How a nanobody fits the toxin Doc, one substitution at a time

The starting design was a nanobody, and its target was Doc, the toxin of a bacteriophage toxin-antitoxin pair. Nothing here was measured at the bench: the structures, and every statement about binding, are a model's predictions.

The target, which may be one domain of the full protein: MIGSKKEKSITQRRYSMEKFIVKRIIEIHDDIIKEYGGTSGLLTQGTLELLVYKVNREKDVFKQAALTLHTIAAQHPFFDGNKRTAFATAENILRDAGYYLHVDDDEVVNLMQKIAEYKCIVKTIEKWIREKAKATSGPIF
The starting nanobody, numbered straight along the chain: QVQLVESGGGLVQAGGSLRLSCAASGSTLSKKSTGWYRQAPGKQRELVAAITVLGRLYYADSVKGRFTLSRDNAKNTVYLQMNSLKPEDTAVYYCNVASSGDYWGQGTQVTVSS

Predicted complex (target, then binder):
Amino acid sequence: MIGSKKEKSITQRRYSMEKFIVKRIIEIHDDIIKEYGGTSGLLTQGTLELLVYKVNREKDVFKQAALTLHTIAAQHPFFDGNKRTAFATAENILRDAGYYLHVDDDEVVNLMQKIAEYKCIVKTIEKWIREKAKATSGPIF
Amino acid sequence: QVQLVESGGGLVQAGGSLRLSCAASGSTLSKKSTGWYRQAPGKQRELVAAITVLGRLYYADSVKGRFTLSRDNAKNTVYLQMNSLKPEDTAVYYCNVASSGDYWGQGTQVTVSS
């Protein structure tokens, strides 16, 4: 029997980005493959190591998320699930800072495709994130 | 064109429960971030709960542990189960769906008497 995908699976695991490390990104990828299908596998560990180094040196959470989206979606360190893994990892970074992305699937797919084609630089991604991020507390205008 | 219809509001005593529904047409909610918001008279609209495109759930601190957001993709509907209601939860509740515009439903009134 095919089990249903539960909308709470990623939330139930409660990924913490207090330690942004390669192992955590691989765990997110494994969950993405389990939930959405595809072939599990890491092709380029060096890509993830460099991303971790850059993100841990960056203090701006929106730039941290943008670096994550760009690196994983453009450089494809995994066999499958790079776009979803990039997005899920960036969501975790933003969640820990008190934000979620208020977006639809079509605009996410379009952005990830532009990143994969090297048509979208980190600064443009950061601007998009700031526009789509909503605080998880406080007033909404 | 997206249309959102909130329902399930009403008058309830403190400690009671209500379940709000947001039914959508013209848009598939399973592919969009959807949020429940509320606005009390004289106050700004605030986020209550949200579900993202990956199905992740977020709650305002004031409602954590009392409110539960869920989505029924077959009915294209998002729910807000509200338990242990307090007078402070009195507001018009709206759902909002991510799209190329800010689409809001008409809202449903929740009134919690002490």

In the modelled complex, all three of the nanobody's binding loops touched Doc. In the first loop, Lys31 and Ser33 paired through their backbones with Doc's Asp105 and Val103, while Lys32 made a salt bridge to Doc's Asp104. The second loop lay over a helix and a strand of Doc: Val53 and Leu54 rested on Phe87, Thr52 and Arg56 engaged Glu91, and Ala50 and Tyr58 sat against Tyr100. In the third loop, Asn96 and Ala98 met Doc's His102. Framework residues Tyr37, Gln44, Arg45 and Leu47 reached the tail around Pro139, Ile140 and Phe141, along with Tyr100 and Thr136. This was the first reference.

The first mutant carried one substitution in the second loop, arginine 56 to histidine. It was expected to be a weaker binder, so the starting design remained the reference. Arg56 had made a salt bridge to Doc's Glu91, hydrogen bonds to Asn92 and the backbone of Ala88, and packing against Ala88. The model could not place His56 reliably. Histidine is smaller and mostly uncharged, so it probably replaced neither the charge nor the reach of arginine.

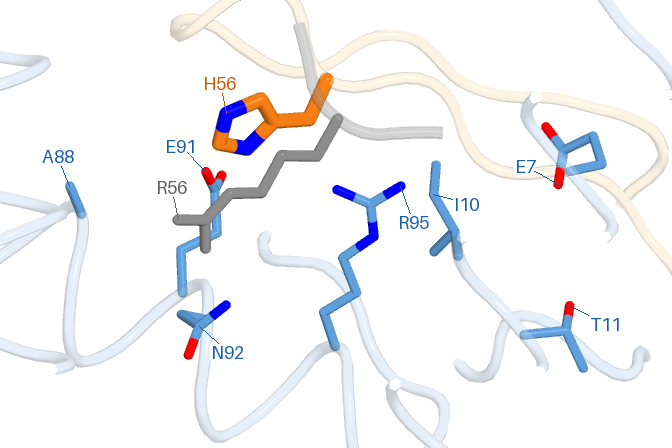
Arginine 56 to histidine, with the old side chain in gray, the new one in orange, and Doc residues including Ala88, Glu91 and Asn92 in blue. Throughout, dashed lines are the polar contacts of just the one model drawn; the text counts only contacts that most of the models share.

The next mutant paired arginine 56 to histidine with alanine 98 to glycine, in the third loop. The prediction was a much weaker binder, and the reference stood. Ala98 had packed on Doc's His102 and Val103 and hydrogen-bonded to His102 through its own backbone. Neither new residue was placed with confidence. Histidine 56 alone had cost less, which hints that glycine, having no side chain to pack, added to the loss.

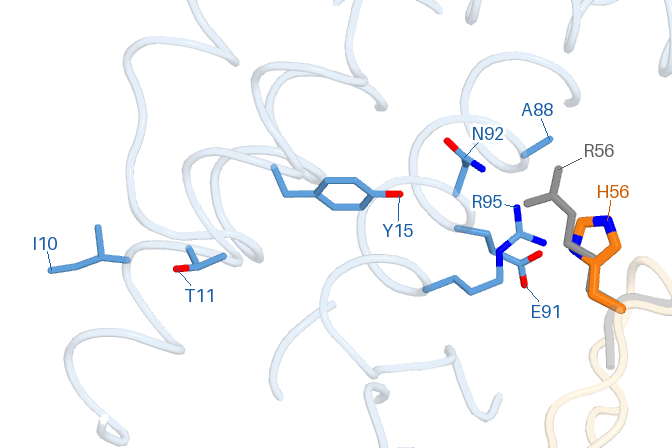
Arginine 56 to histidine in the double mutant, with Doc residues including Ala88, Glu91 and Asn92.

Alanine 98 to glycine came up again, now with lysine 32 to histidine in the first loop. This mutant, too, was expected to bind far more weakly than the reference, which did not change. Lys32 had packed on Doc's Asp104 and held it in a salt bridge; the model settled on no position for His32 or Gly98. Less charge facing Asp104 and less packing at His102 may both have mattered, but the pair cannot be separated.

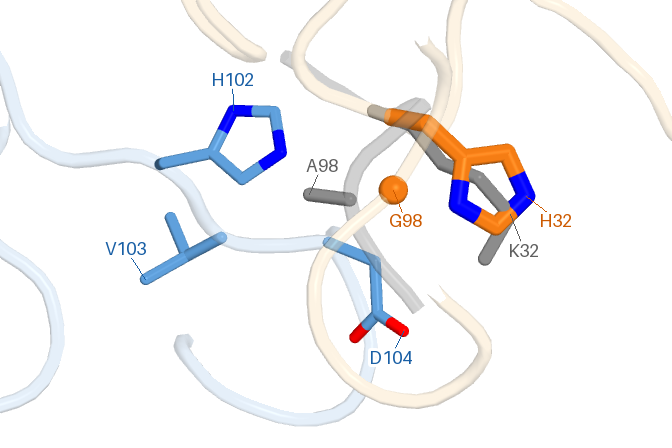
Alanine 98 to glycine and lysine 32 to histidine, with Doc residues His102, Val103 and Asp104.

Two second-loop substitutions followed together: alanine 50 to valine and valine 53 to isoleucine. The mutant was expected to be a stronger binder and became the new reference. Val50 still packed on Doc's Tyr100. Ile53 kept its neighbors Phe87, Val103 and Asp104 and added Val108. In the third loop, the nanobody's Asp102 gained a hydrogen bond to Doc's His102 and a salt bridge to Lys134, while Ala98 lost its backbone hydrogen bond. Slightly larger greasy side chains probably suited this surface, though the credit cannot be divided.

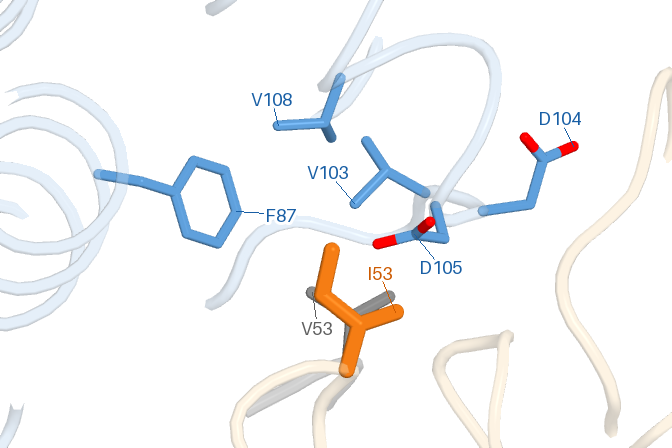
Valine 53 to isoleucine, with Doc residues including Phe87, Val103, Asp104 and Val108.

On that reference, lysine 32 to histidine was combined with arginine 56 to tyrosine. Stronger binding was predicted again, and this mutant became the reference. His32 still packed on Doc's Asp104, without the salt bridge. Tyr56 packed on Glu91, giving up arginine's salt bridge and hydrogen bonds, but also removing a positive charge that had sat close to Doc's Arg95. Tyrosine's larger aromatic surface may explain why it did better than histidine had, although His32 changed at the same time.

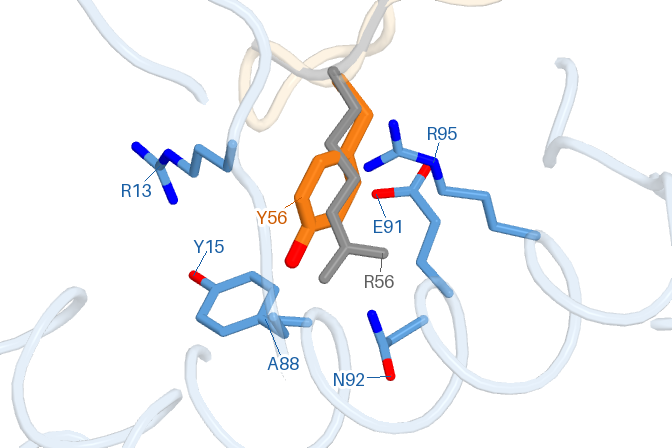
Arginine 56 to tyrosine, the old binder laid onto the new pose, with Doc residues including Glu91, Asn92 and Arg95.

The next mutant had isoleucine 53 to glutamine and serine 99 to tyrosine. It was expected to be a much weaker binder, and the reference was kept. Ile53 had packed on Doc's Ile2, Phe87 and Val108 and paired with Ser4 through the backbone; Ser99 had only grazed Asp104. Neither replacement was modelled with confidence. A polar glutamine was probably a poor match for those greasy neighbors, but tyrosine 99 may share the blame.

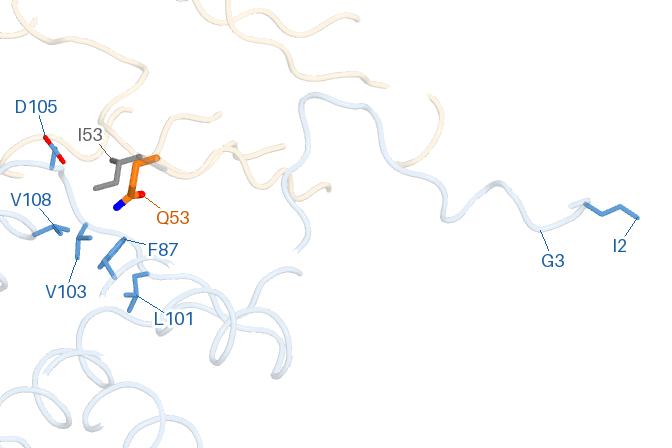
Isoleucine 53 to glutamine, with Doc residues including Ile2, Phe87 and Val108.

Then came threonine 52 to alanine, alone. Predicted binding dropped sharply, and the reference held. Thr52 had hydrogen-bonded to Doc's Glu91 and packed on it and on Tyr100; Ala52 merely brushed Glu91. The nanobody also shifted, and framework contacts with Pro139 and Ile140 disappeared. Alanine has no hydroxyl group, so losing the Glu91 hydrogen bond is a likely contributor.

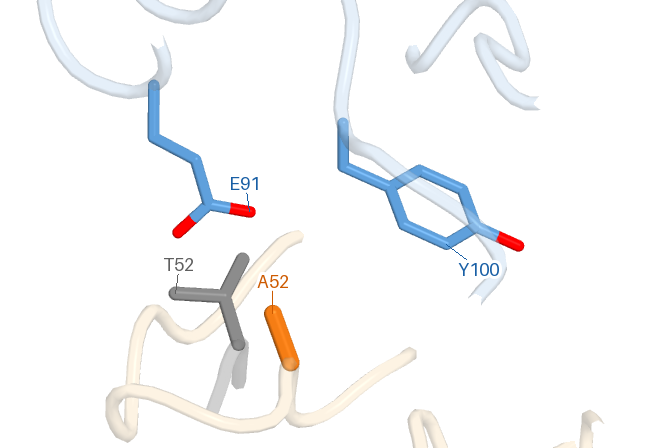
Threonine 52 to alanine, with Doc residues Glu91 and Tyr100.

Leucine 54 to proline was the next substitution. The mutant was expected to be a far weaker binder, leaving the reference in place. Pro54 still packed on Doc's Phe87 and Ala88 but lost Ile2. The pose moved, and contacts from Ser33 to His102, Gln44 to Pro139 and Arg45 to Ile140 went missing. Proline's stiff ring may have disturbed the loop's shape.

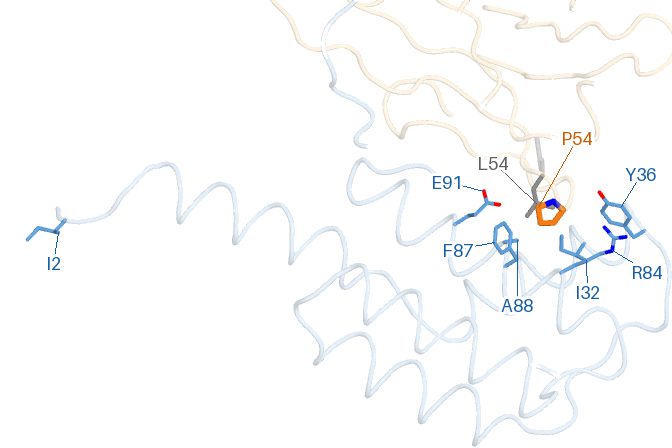
Leucine 54 to proline, with Doc residues including Ile2, Phe87 and Ala88.

In the third loop, asparagine 96 was changed to threonine. Predicted binding was essentially unchanged, and the reference was not replaced. Both residues only skimmed Doc's His102. Elsewhere, Leu54 and Gly55 gained backbone hydrogen bonds to Lys8, while the nanobody's Asp102 lost its contacts with His102 and Tyr56 its packing on Glu91. Swapping one small polar residue for another where there was little contact probably mattered little.

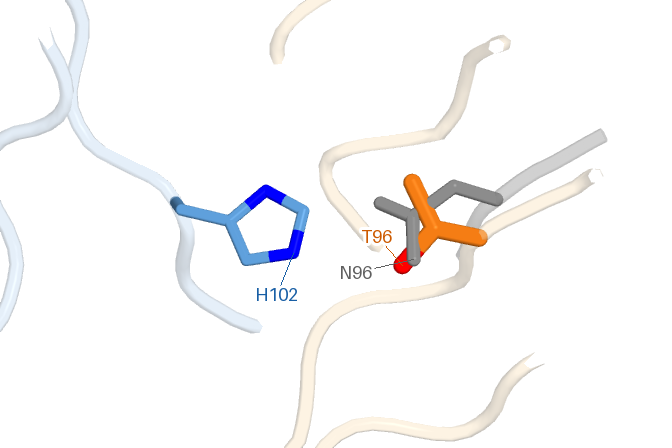
Asparagine 96 to threonine, with Doc residue His102.

The next double mutant carried valine 50 to alanine and aspartate 102 to glycine. It was expected to bind much less strongly, so the reference stayed. Val50 had packed on Doc's Tyr100, and the nanobody's Asp102 had packed on and hydrogen-bonded to Doc's His102. The model was sure of neither new residue. Glycine has no side chain with which to keep the His102 contact, a plausible cause, but alanine 50 changed too.

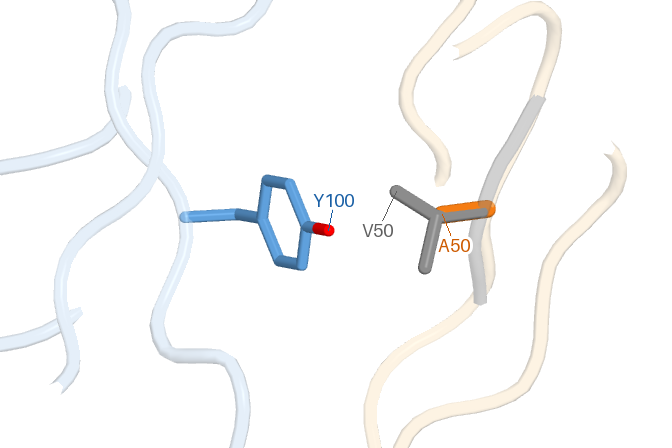
Valine 50 to alanine, the variant laid onto the earlier design's pose, with Doc residue Tyr100.

Isoleucine 53 to valine followed as a single substitution. A much weaker binder was predicted, and the reference remained. Val53 packed on Doc's Phe87, Asp104, Asp105 and Val108, but lost Ile2 and the backbone pairing with Ser4, in a clearly different pose. Valine is smaller than isoleucine, and that missing bulk may have loosened the fit.

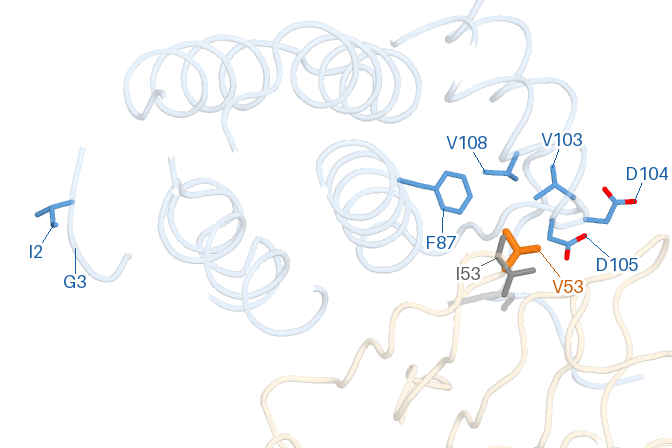
Isoleucine 53 to valine, with Doc residues including Ile2, Phe87, Asp105 and Val108.

Valine 50 to methionine was tested next. This mutant was expected to be a far weaker binder and was not carried forward. Met50 still packed on Doc's Tyr100, so the local contact does not explain the drop. The whole pose shifted, however, costing Ser33 its packing on His102, Tyr37 its packing on Ile140 and Arg45 its backbone pairing with Ile140. The longer side chain may have been too big for the space.

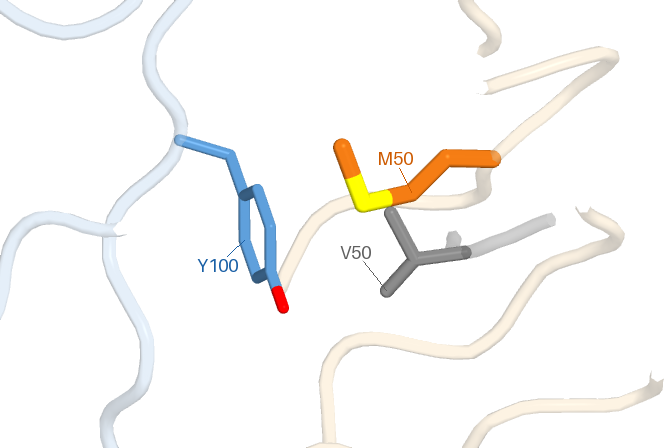
Valine 50 to methionine, with Doc residue Tyr100.

Next came tyrosine 58 to alanine, at the end of the second loop. The mutant was expected to be a stronger binder and became the reference. Tyr58 had packed on Doc's Arg95, Tyr100 and Thr136, whereas Ala58 just brushed Thr136. At the same time Tyr56 gained packing on Tyr100. Removing a bulky ring may have made room for that contact.

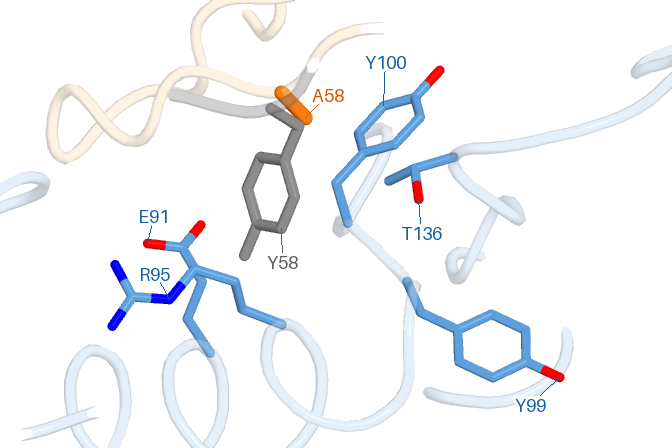
Tyrosine 58 to alanine, with Doc residues including Arg95, Tyr100 and Thr136.

Isoleucine 51 to histidine and serine 99 to histidine were then combined. Binding was predicted to be far weaker, and the reference stood. Ile51 had made no steady contact with Doc and Ser99 only a slight one with Asp104, so the lost contacts do not account for the result. Neither histidine was placed with confidence.

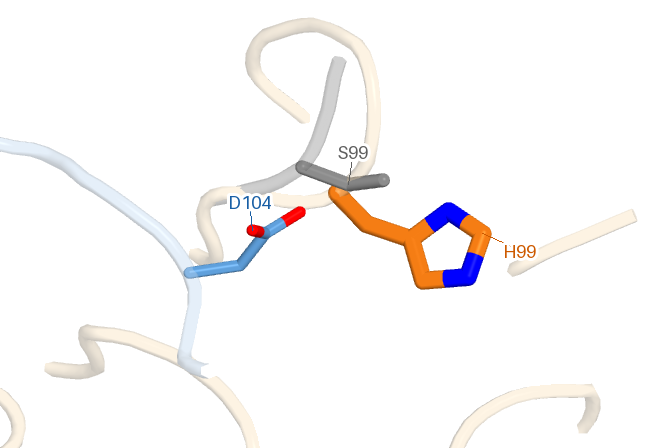
Serine 99 to histidine, with Doc residue Asp104.

The next mutant changed leucine 54 to serine and tyrosine 56 to serine. It was expected to be a much weaker binder, and the reference was retained. Leu54 had packed on Doc's Tyr36, Phe87 and Ala88, and Tyr56 on Thr11, Glu91, Arg95 and Tyr100. Ser54 instead hydrogen-bonded to Glu91, and Ser56 barely met Glu91 and Arg95. Two small polar residues probably could not replace that packing, though their shares are unknown.

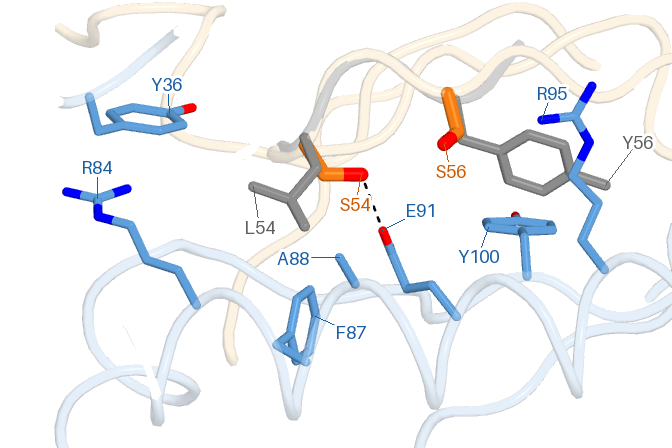
Leucine 54 to serine and tyrosine 56 to serine, with Doc residues including Phe87, Ala88, Glu91 and Tyr100.

That left the tyrosine 58 to alanine mutant as the best design overall. It differed from the start by His32, Val50, Ile53, Tyr56 and Ala58, and was expected to be a far stronger binder than the starting nanobody.

The final design: QVQLVESGGGLVQAGGSLRLSCAASGSTLSKHSTGWYRQAPGKQRELVAVITILGYLAYADSVKGRFTLSRDNAKNTVYLQMNSLKPEDTAVYYCNVASSGDYWGQGTQVTVSS

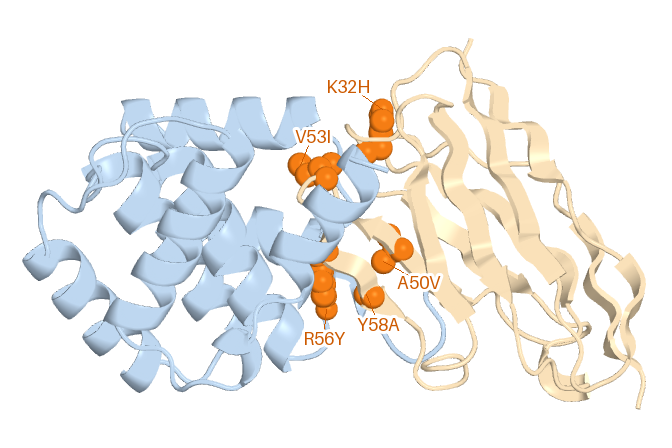
The whole final complex, with Doc in pale blue, the nanobody in pale orange, and the side chains that differ from the start as orange spheres.

What, then, did the predictions favor against this face of Doc? The second loop carried much of the interface. Position 53 favored isoleucine, greasy and full-sized, against Phe87 and Val108; valine alone fell well short in the later background, and glutamine failed in a pair. Position 54 favored leucine over proline, and serine did badly alongside serine 56. Position 52 needed threonine, which hydrogen-bonded to Glu91. Position 50 favored valine beside Tyr100; methionine was costly, while the evidence on alanine came only from pairs.

At position 56, a broad aromatic tyrosine was favored over histidine or serine, with the caution that tyrosine arrived together with His32. Next to it, a small alanine at 58 beat tyrosine once Tyr56 was in place. Histidine at 32 was acceptable in that winning pair, so a salt bridge to Asp104 did not appear essential.

In the third loop, alanine 98 and aspartate 102 were best left alone around Doc's His102, since glycine at either appeared only in much weaker mutants, always with a second change. Position 96 tolerated asparagine or threonine. Changes at 51 and 99 had poor records, but only in pairs. Lys31, Ser33 and the framework contacts to Doc's tail were never altered, so their importance was inferred from the modelled contacts alone. The things to avoid were polar or undersized residues at the greasy center, oversized ones at 50, and proline at 54.